# Designing a nanobody against a bacterial DUF5615 protein

How can a binder satisfy a surface that mixes oily side chains, charged groups and exposed backbone? Nonpolar groups favor burial, while polar groups need new hydrogen-bond partners when they lose contact with water. This is the problem posed by the target, a bacterial DUF5615 domain-containing protein, at a site built from helix, strand and loop. All structures and binding effects described here are computed, and none is measured.

Target sequence: MKFLIDAQLPVRLANFLRSLNYDTIHTRDLPEQNATSDIEINAISIQQNRILITKDYDFVNSFVTVQQPYKLLLITTGNISNSELEKLFASNFPYIVELFQQHSYIEMSREVLIVHQ

Starting nanobody: EVQLVESGGGLVQPGGSLRLSCAASGRVSISTISAWYRQAPGKGRELVAGIILLSDIEYADSVKGRFTISRDNAKNTLYLQMNSLRPEDTAVYYCAADNRLWIDGNNFDPEYMEYWGQGTLVTVSS

Folding the sequences together gives this model.
Amino acid sequence: MKFLIDAQLPVRLANFLRSLNYDTIHTRDLPEQNATSDIEINAISIQQNRILITKDYDFVNSFVTVQQPYKLLLITTGNISNSELEKLFASNFPYIVELFQQHSYIEMSREVLIVHQ
Amino acid sequence: EVQLVESGGGLVQPGGSLRLSCAASGRVSISTISAWYRQAPGKGRELVAGIILLSDIEYADSVKGRFTISRDNAKNTLYLQMNSLRPEDTAVYYCAADNRLWIDGNNFDPEYMEYWGQGTLVTVSS
Repeated sequence: MKFLIDAQLPVRLANFLRSLNYDTIHTRDLPEQNATSDIEINAISIQQNRILITKDYDFVNSFVTVQQPYKLLLITTGNISNSELEKLFASNFPYIVELFQQHSYIEMSREVLIVHQ
Repeated sequence: EVQLVESGGGLVQPGGSLRLSCAASGRVSISTISAWYRQAPGKGRELVAGIILLSDIEYADSVKGRFTISRDNAKNTLYLQMNSLRPEDTAVYYCAADNRLWIDGNNFDPEYMEYWGQGTLVTVSS
């Protein structure tokens, strides 16, 4: 299971997922870094079968309308420390991985995991 | 519109068996969290059996070893096999499901379940 993390989320989240043995790319790892377009992010997600992790609702619109990215984890925690974000991921990642076996669009807030599709 | 429909209730003698079914439709899925609850007259709804995701199954102590919860994801259908039925199992049985998992809550608390069927009556009497 492979991941792509958008620039709005911290690079240390990518390092955390790698420490759990998941193949993870952050947009800072790409040639255009923070200037990487949504079109390019969606293309990498589809070509490499990477679940996109993002706070950006624009990817929800493209997922619903044209099925891009490959799969979507939307983060709706609001303003959250890196430490608290890592705790949320650590506590819920087994469920998130299991959900993505059968689902393609999941949302995570501070309080709830929501299966959209 | 009703998105969960229970069936299979009825009158049965003590020691008998029934199999309940709950067909989910529309945007409702039984694959995230789904459960059977029951409500006897004058009592609150209580959990009978529930499943979170693939393998996290919970049973009420009063039904362990007699009831088996299962599901068919392809048919989007939840089941309850009830064996060795007793008069105290008499209740309206409700199917419930949700597309949410609460991070720090009791996910089988009835207040956390969004979708409910209309119920099917099970009567265990001689």

Numbering is sequential along each chain and follows no antibody scheme.

All three binding loops reach the target in the starting model. In CDR1, Ser31 hydrogen-bonds to target His103, and Thr32 rests against target Val115. In CDR2, Ile52, Leu53, Leu54 and Asp56 meet the helical surface around target Tyr95 and Glu98. CDR3 runs alongside target Glu111 through Val115, pairing backbone with backbone. Each round makes substitutions in the running best, initially this starting design.

Round 1. What happens with Ser31 to Pro in CDR1 and Leu101 to Trp in CDR3? Prediction: The variant binds far more weakly, and the starting design stays. Previously, Ser31 hydrogen-bonds to target His103, while Leu101 touches target Tyr95 and pairs with the backbone of target Leu113. The variant cannot be placed reliably, so its contacts are unknown. Proline lacks serine's hydroxyl and tryptophan may crowd the interface, but either could be responsible.

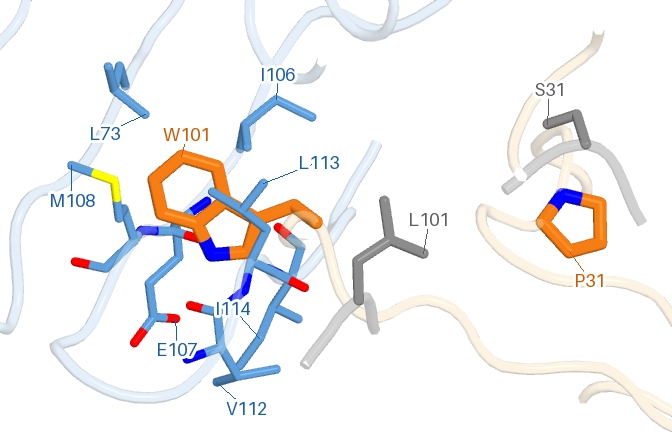
Leu101 to Trp and Ser31 to Pro, laid onto the earlier pose near target Met108, Val112 and Leu113, with old side chains gray, new ones orange and target residues blue. In every panel, a dashed line is a polar contact in that particular model; the text follows the consensus of the predictions, so the two can differ.

Round 2. How does CDR3 respond to Trp102 to Arg and Ile103 to Leu? Prediction: The pair is tolerated, without a gain, and is not kept. Arginine only grazes target Glu111 and Val112, where tryptophan packs. Leu103 preserves isoleucine's contacts and adds target Leu113, while binder Arg100 loses target Val112. Placing a positive charge near a glutamate does not guarantee a salt bridge.

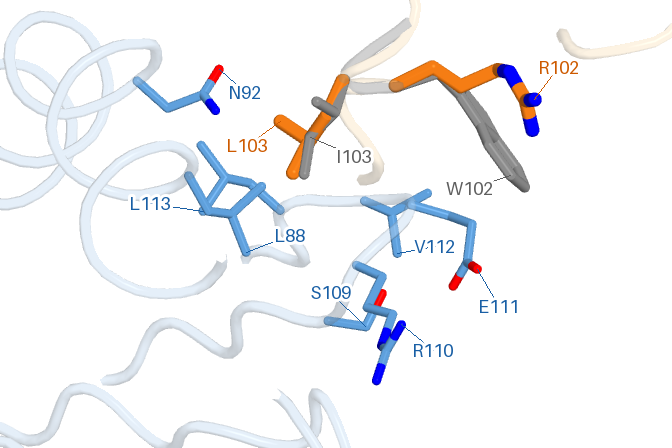
Ile103 to Leu and Trp102 to Arg, with target Leu88, Asn92, Glu111, Val112 and Leu113.

Round 3. What does Thr32 to Val do in CDR1? Prediction: The design binds more tightly and becomes the running best. Valine keeps threonine's contact with target Val115 and also reaches target Leu99. The two side chains have similar shapes, but valine carries a methyl in place of the hydroxyl, which probably suits these nonpolar neighbors better.

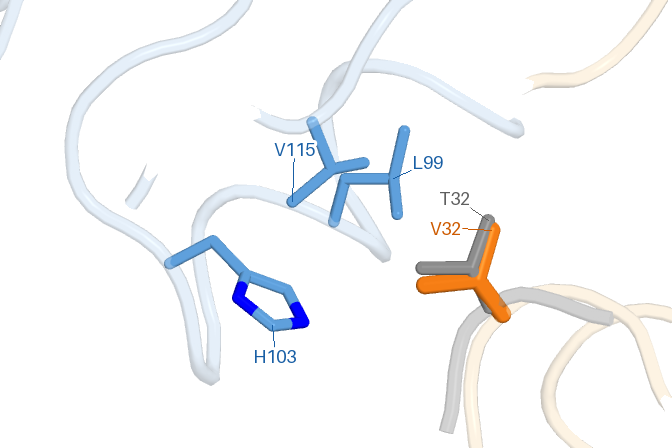
Thr32 to Val, with target Leu99, His103 and Val115.

Round 4. Does Trp102 to Gln in CDR3 change binding? Prediction: Binding is about the same, and tryptophan stays. Its packing against target Glu111 and Val112 gives way to a glancing touch from glutamine. The large ring apparently contributes less than its contacts suggest.

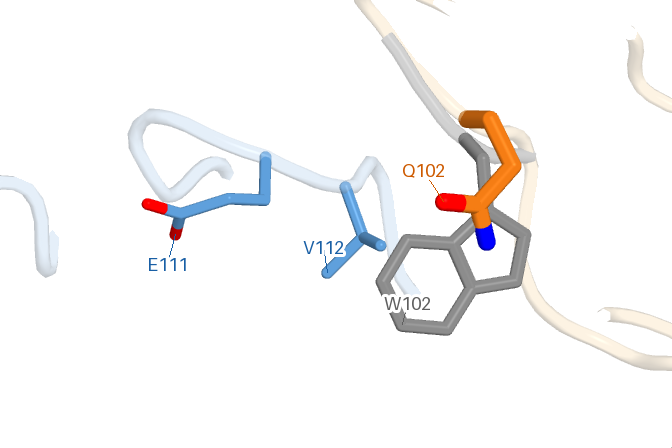
Trp102 to Gln beside target Glu111 and Val112.

Round 5. What follows from Leu53 to Pro in CDR2 with Ile103 to Leu in CDR3? Prediction: The pair is advantageous, and both are carried forward. Pro53 retains target Tyr95 and Leu99 but gives up Glu98. Leu103 trades target Leu88 for Leu113, keeping its other contacts and its backbone bond to target Glu111. Elsewhere, binder Leu54 gains packing against target Pro94 and Tyr95, and binder Ser31 regains its bond to target His103. Proline may hold CDR2 in a favorable shape, although neither substitution is tested alone.

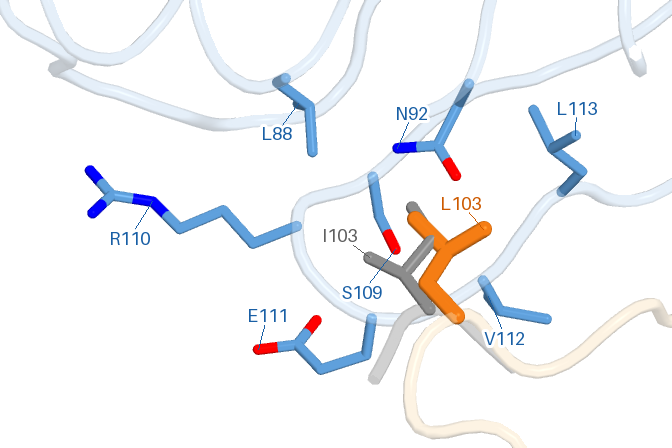
Ile103 to Leu, with target Leu88, Asn92, Glu111, Val112 and Leu113.

Round 6. How do Ser31 to Gly in CDR1 and Asn99 to Leu in CDR3 fare? Prediction: They are tolerated, leaving the running best unchanged. Glycine loses serine's hydrogen bond to target His103 and only brushes target Leu99. Binder position 99 keeps its backbone bond to target Val115, which needs no particular side-chain group. The serine bond seems dispensable, at least in this combination.

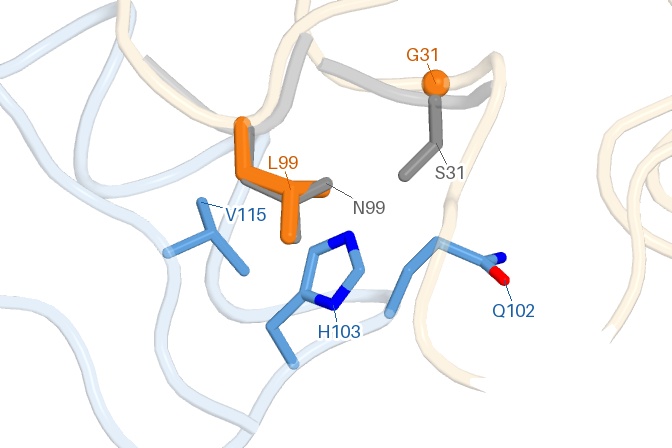
Asn99 to Leu and Ser31 to Gly, with target Gln102, His103 and Val115.

Round 7. What is the effect of Leu54 to Met in CDR2? Prediction: Binding hardly changes, so leucine remains. Both side chains lie against target Pro94, Tyr95 and Glu98, and methionine's backbone also hydrogen-bonds to that glutamate. Nonpolar side chains of similar size appear interchangeable here, and the added bond brings no evident gain.

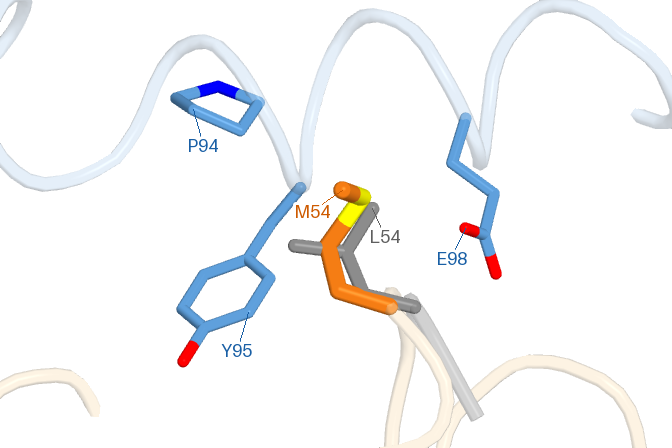
Leu54 to Met beside target Pro94, Tyr95 and Glu98.

Round 8. What about Pro53 to Tyr in CDR2? Prediction: This is severely damaging, and proline stays. Where proline touches target Tyr95 and Leu99, tyrosine touches only Leu99. That difference alone says little about so large a drop. The bulky ring may fit poorly against the helix, and the loop also loses proline's backbone restraint.

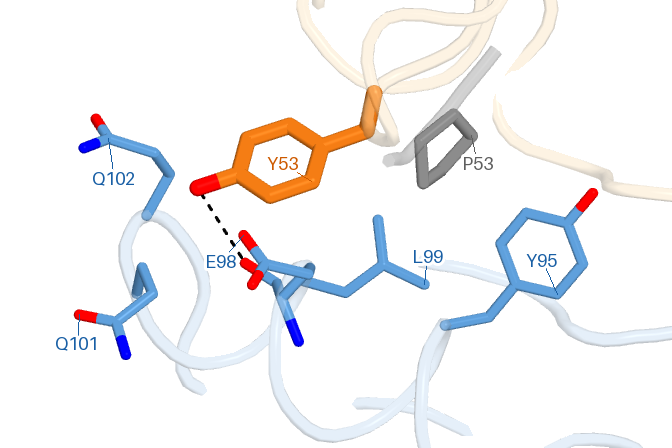
Pro53 to Tyr, with target Tyr95, Glu98, Leu99 and Gln102.

Round 9. How does Pro53 to Asp fare at the same position? Prediction: The variant binds much more weakly and is set aside. Aspartate keeps target Leu99, loses Tyr95 and gains a hydrogen bond to target His103. That bond probably cannot repay the cost of placing a negative charge against a leucine and near target Glu98.

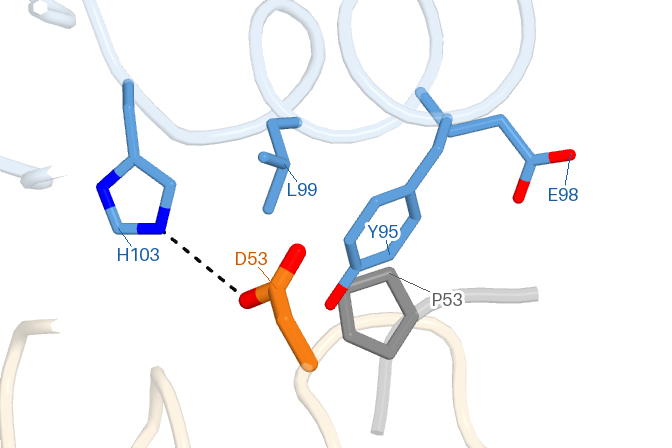
Pro53 to Asp, with target Tyr95, Glu98, Leu99 and His103.

Round 10. What comes of Asp56 to Glu in CDR2 and Asp104 to Asn in CDR3? Prediction: The design binds more tightly, and both enter the running best. Glu56 preserves aspartate's hydrogen bond to target Tyr95 and adds packing against it, plausibly through its extra methylene. Asp104 has no lasting contact, whereas Asn104 lightly touches target Arg110 and Glu111. Better reach, removal of a charge, or both could explain the gain.

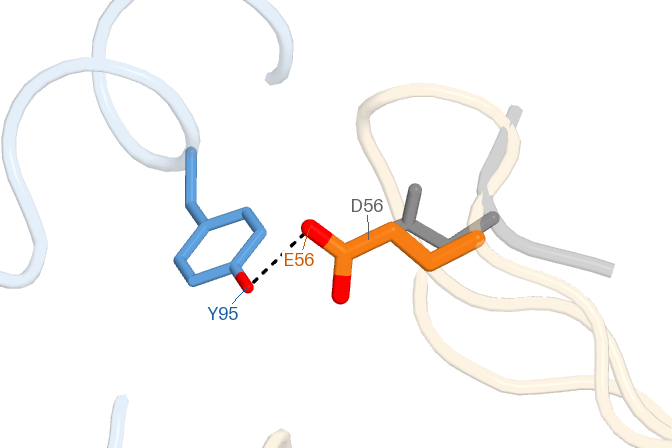
Asp56 to Glu beside target Tyr95.

Round 11. What happens when CDR3 takes Asn99 to Leu and Trp102 to Pro? Prediction: Binding stays roughly level, and neither is retained. The backbone bond from position 99 to target Val115 persists. Proline only skims target Glu111 and Val112, again suggesting that tryptophan's packing there is not essential.

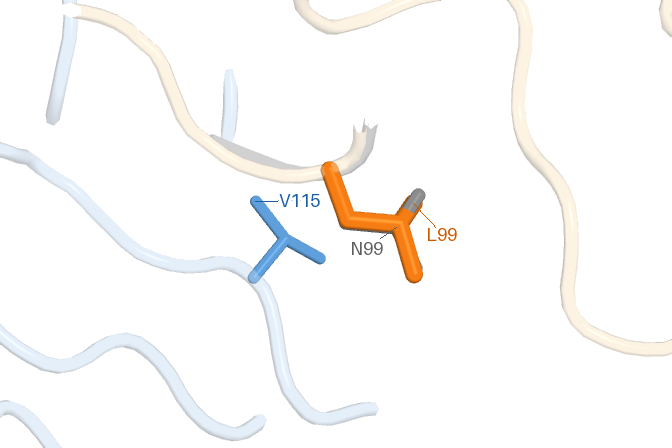
Asn99 to Leu beside target Val115.

Round 12. What does Asn99 to Leu do alone? Prediction: It is tolerated without improvement, so asparagine stays. Either residue makes the backbone bond to target Val115, and binder Val32 recovers a contact with target Leu99 that comes and goes between models. Position 99 appears to work mainly through its backbone.

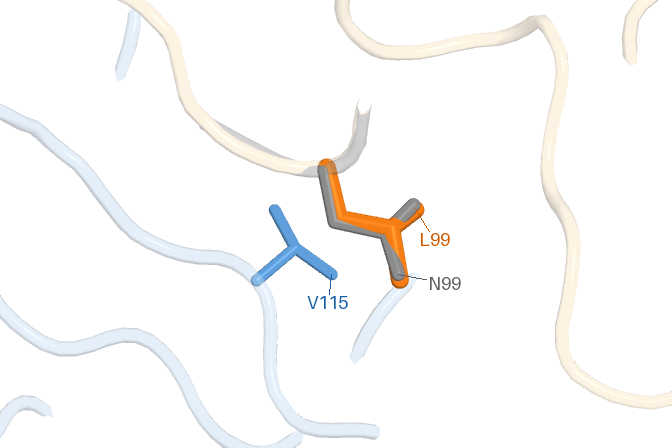
Asn99 to Leu, with target Val115.

Round 13. How does Trp102 to Gln behave in the present running best? Prediction: It again makes little difference and is not adopted. Glutamine has only marginal contact with target Glu111 and Val112, against which tryptophan rests. The intervening substitutions do not seem to have made this CDR3 position more demanding.

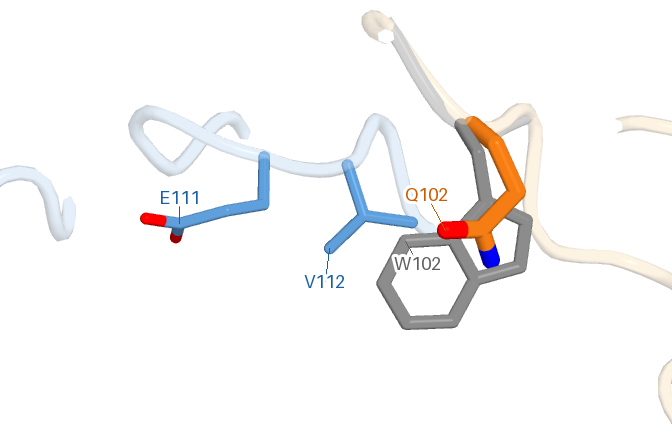
Trp102 to Gln, with target Glu111 and Val112.

Round 14. Does Asp98 to Ser in CDR3 alter binding? Prediction: Binding is essentially unchanged, and aspartate remains. Neither side chain makes sustained contact with the target, which may explain the indifference. Binder Val32 and Asn99 gain packing against target Leu99 and Val115, respectively, without a clear benefit.

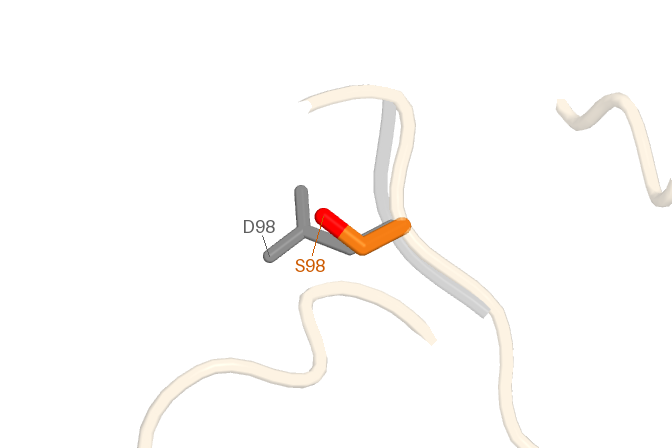
Asp98 to Ser, with no target residue close enough to be drawn.

Round 15. What results from Arg27 to Leu in CDR1 and Arg100 to Met in CDR3? Prediction: The variant binds more weakly, so both arginines stay. Position 27 loses a faint contact with target His116. Met100 lies against target Val112 and Ile114 as arginine does, and binder Asn99 gains a hydrogen bond to the backbone of target Val115. These contacts do not explain the decline. Removing two positive charges may matter, but the substitutions cannot be judged separately.

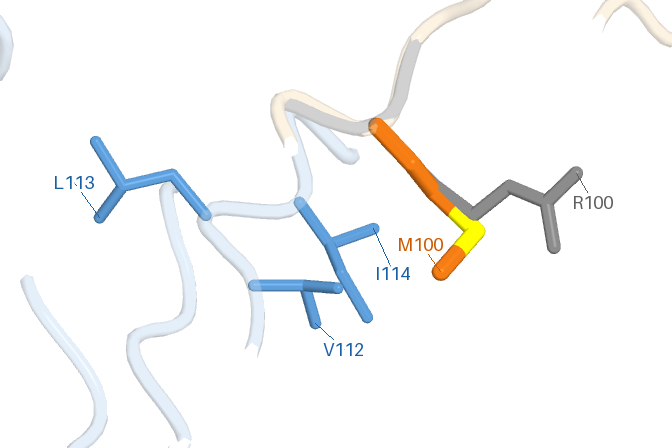
Arg100 to Met beside target Val112, Leu113 and Ile114.

Round 16. How do Val32 to Ile in CDR1 and Pro53 to Lys in CDR2 act together? Prediction: They are damaging and are discarded. Ile32 keeps valine's contact with target Val115. Pro53 touches only target Leu99 in the running best, while lysine touches target Tyr95 instead. Binder Ser31 loses its bond to target His103, and binder Leu54 loses both its packing against target Pro94 and its backbone bond to target Glu98. A long, charged lysine may unsettle CDR2, though the larger isoleucine could contribute.

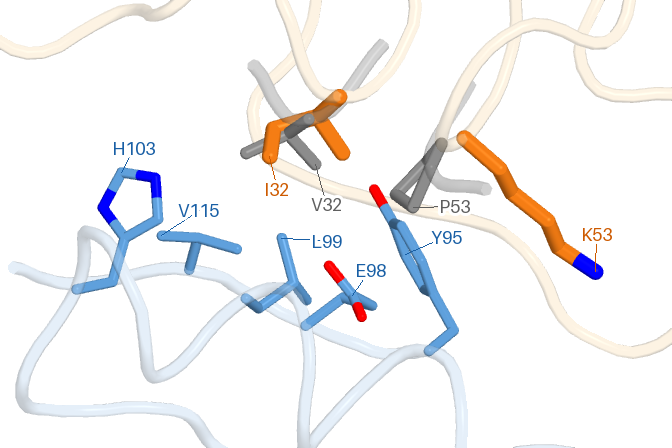
Val32 to Ile and Pro53 to Lys, with target Tyr95, Glu98, Leu99, His103 and Val115.

Round 17. What does Asn99 to Tyr do in CDR3? Prediction: It is tolerated, with no advantage, and the running best stands. Tyrosine preserves the backbone bond to target Val115 and adds packing against target Ile114, while binder Val32 again reaches target Leu99. As with leucine, the backbone at position 99 seems to matter more than the side chain.

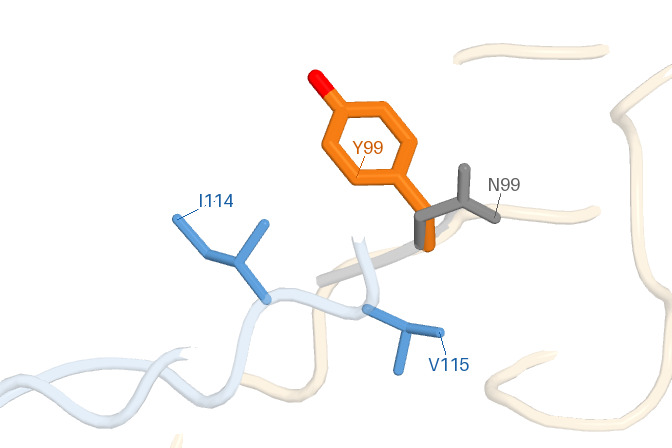
Asn99 to Tyr beside target Ile114 and Val115.

The best design overall emerges from round 10 and carries Thr32 to Val, Leu53 to Pro, Asp56 to Glu, Ile103 to Leu and Asp104 to Asn. It is predicted to bind far more tightly than the start. Its interface is modelled with confidence and includes a framework contact, from binder Asn73 to target Gln102.

Final nanobody: EVQLVESGGGLVQPGGSLRLSCAASGRVSISVISAWYRQAPGKGRELVAGIIPLSEIEYADSVKGRFTISRDNAKNTLYLQMNSLRPEDTAVYYCAADNRLWLNGNNFDPEYMEYWGQGTLVTVSS

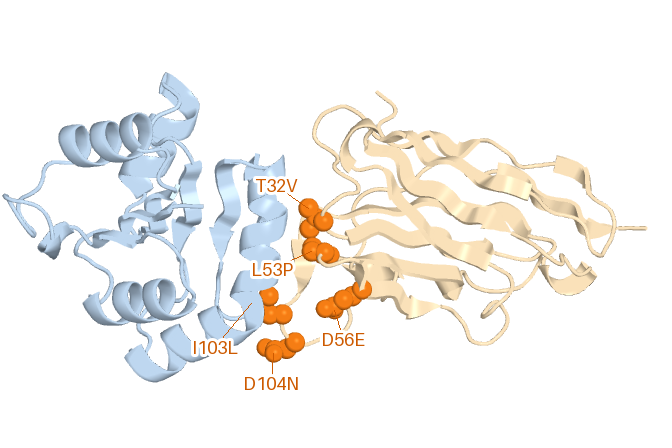
The final complex, with the target pale blue, the binder pale orange and side chains that differ from the start as orange spheres.

What, then, does this target want from a binder? The predictions favor a CDR3 whose backbone at positions 99, 101 and 103 pairs with target Val115, Leu113 and Glu111, respectively. In the best model, leucines at binder positions 101 and 103 add nonpolar packing, and Arg100 lies across target Val112 and Ile114. Binder positions 99 and 102 accept varied side chains, with no predicted gain from those tried.

In the other loops, the predictions favor a small nonpolar valine at binder position 32, a compact proline at 53, and leucine or methionine at 54. Glutamate at 56 offers target Tyr95 both a hydrogen bond and packing. The gains with binder Pro53 and Leu103, and with Glu56 and Asn104, belong to those pairs.

The predictions argue most clearly against tyrosine or aspartate at binder position 53, suggesting that bulk and charge fit poorly there. They also disfavor three binder combinations: Lys53 with Ile32, removal of both Arg27 and Arg100, and especially Pro31 with Trp101.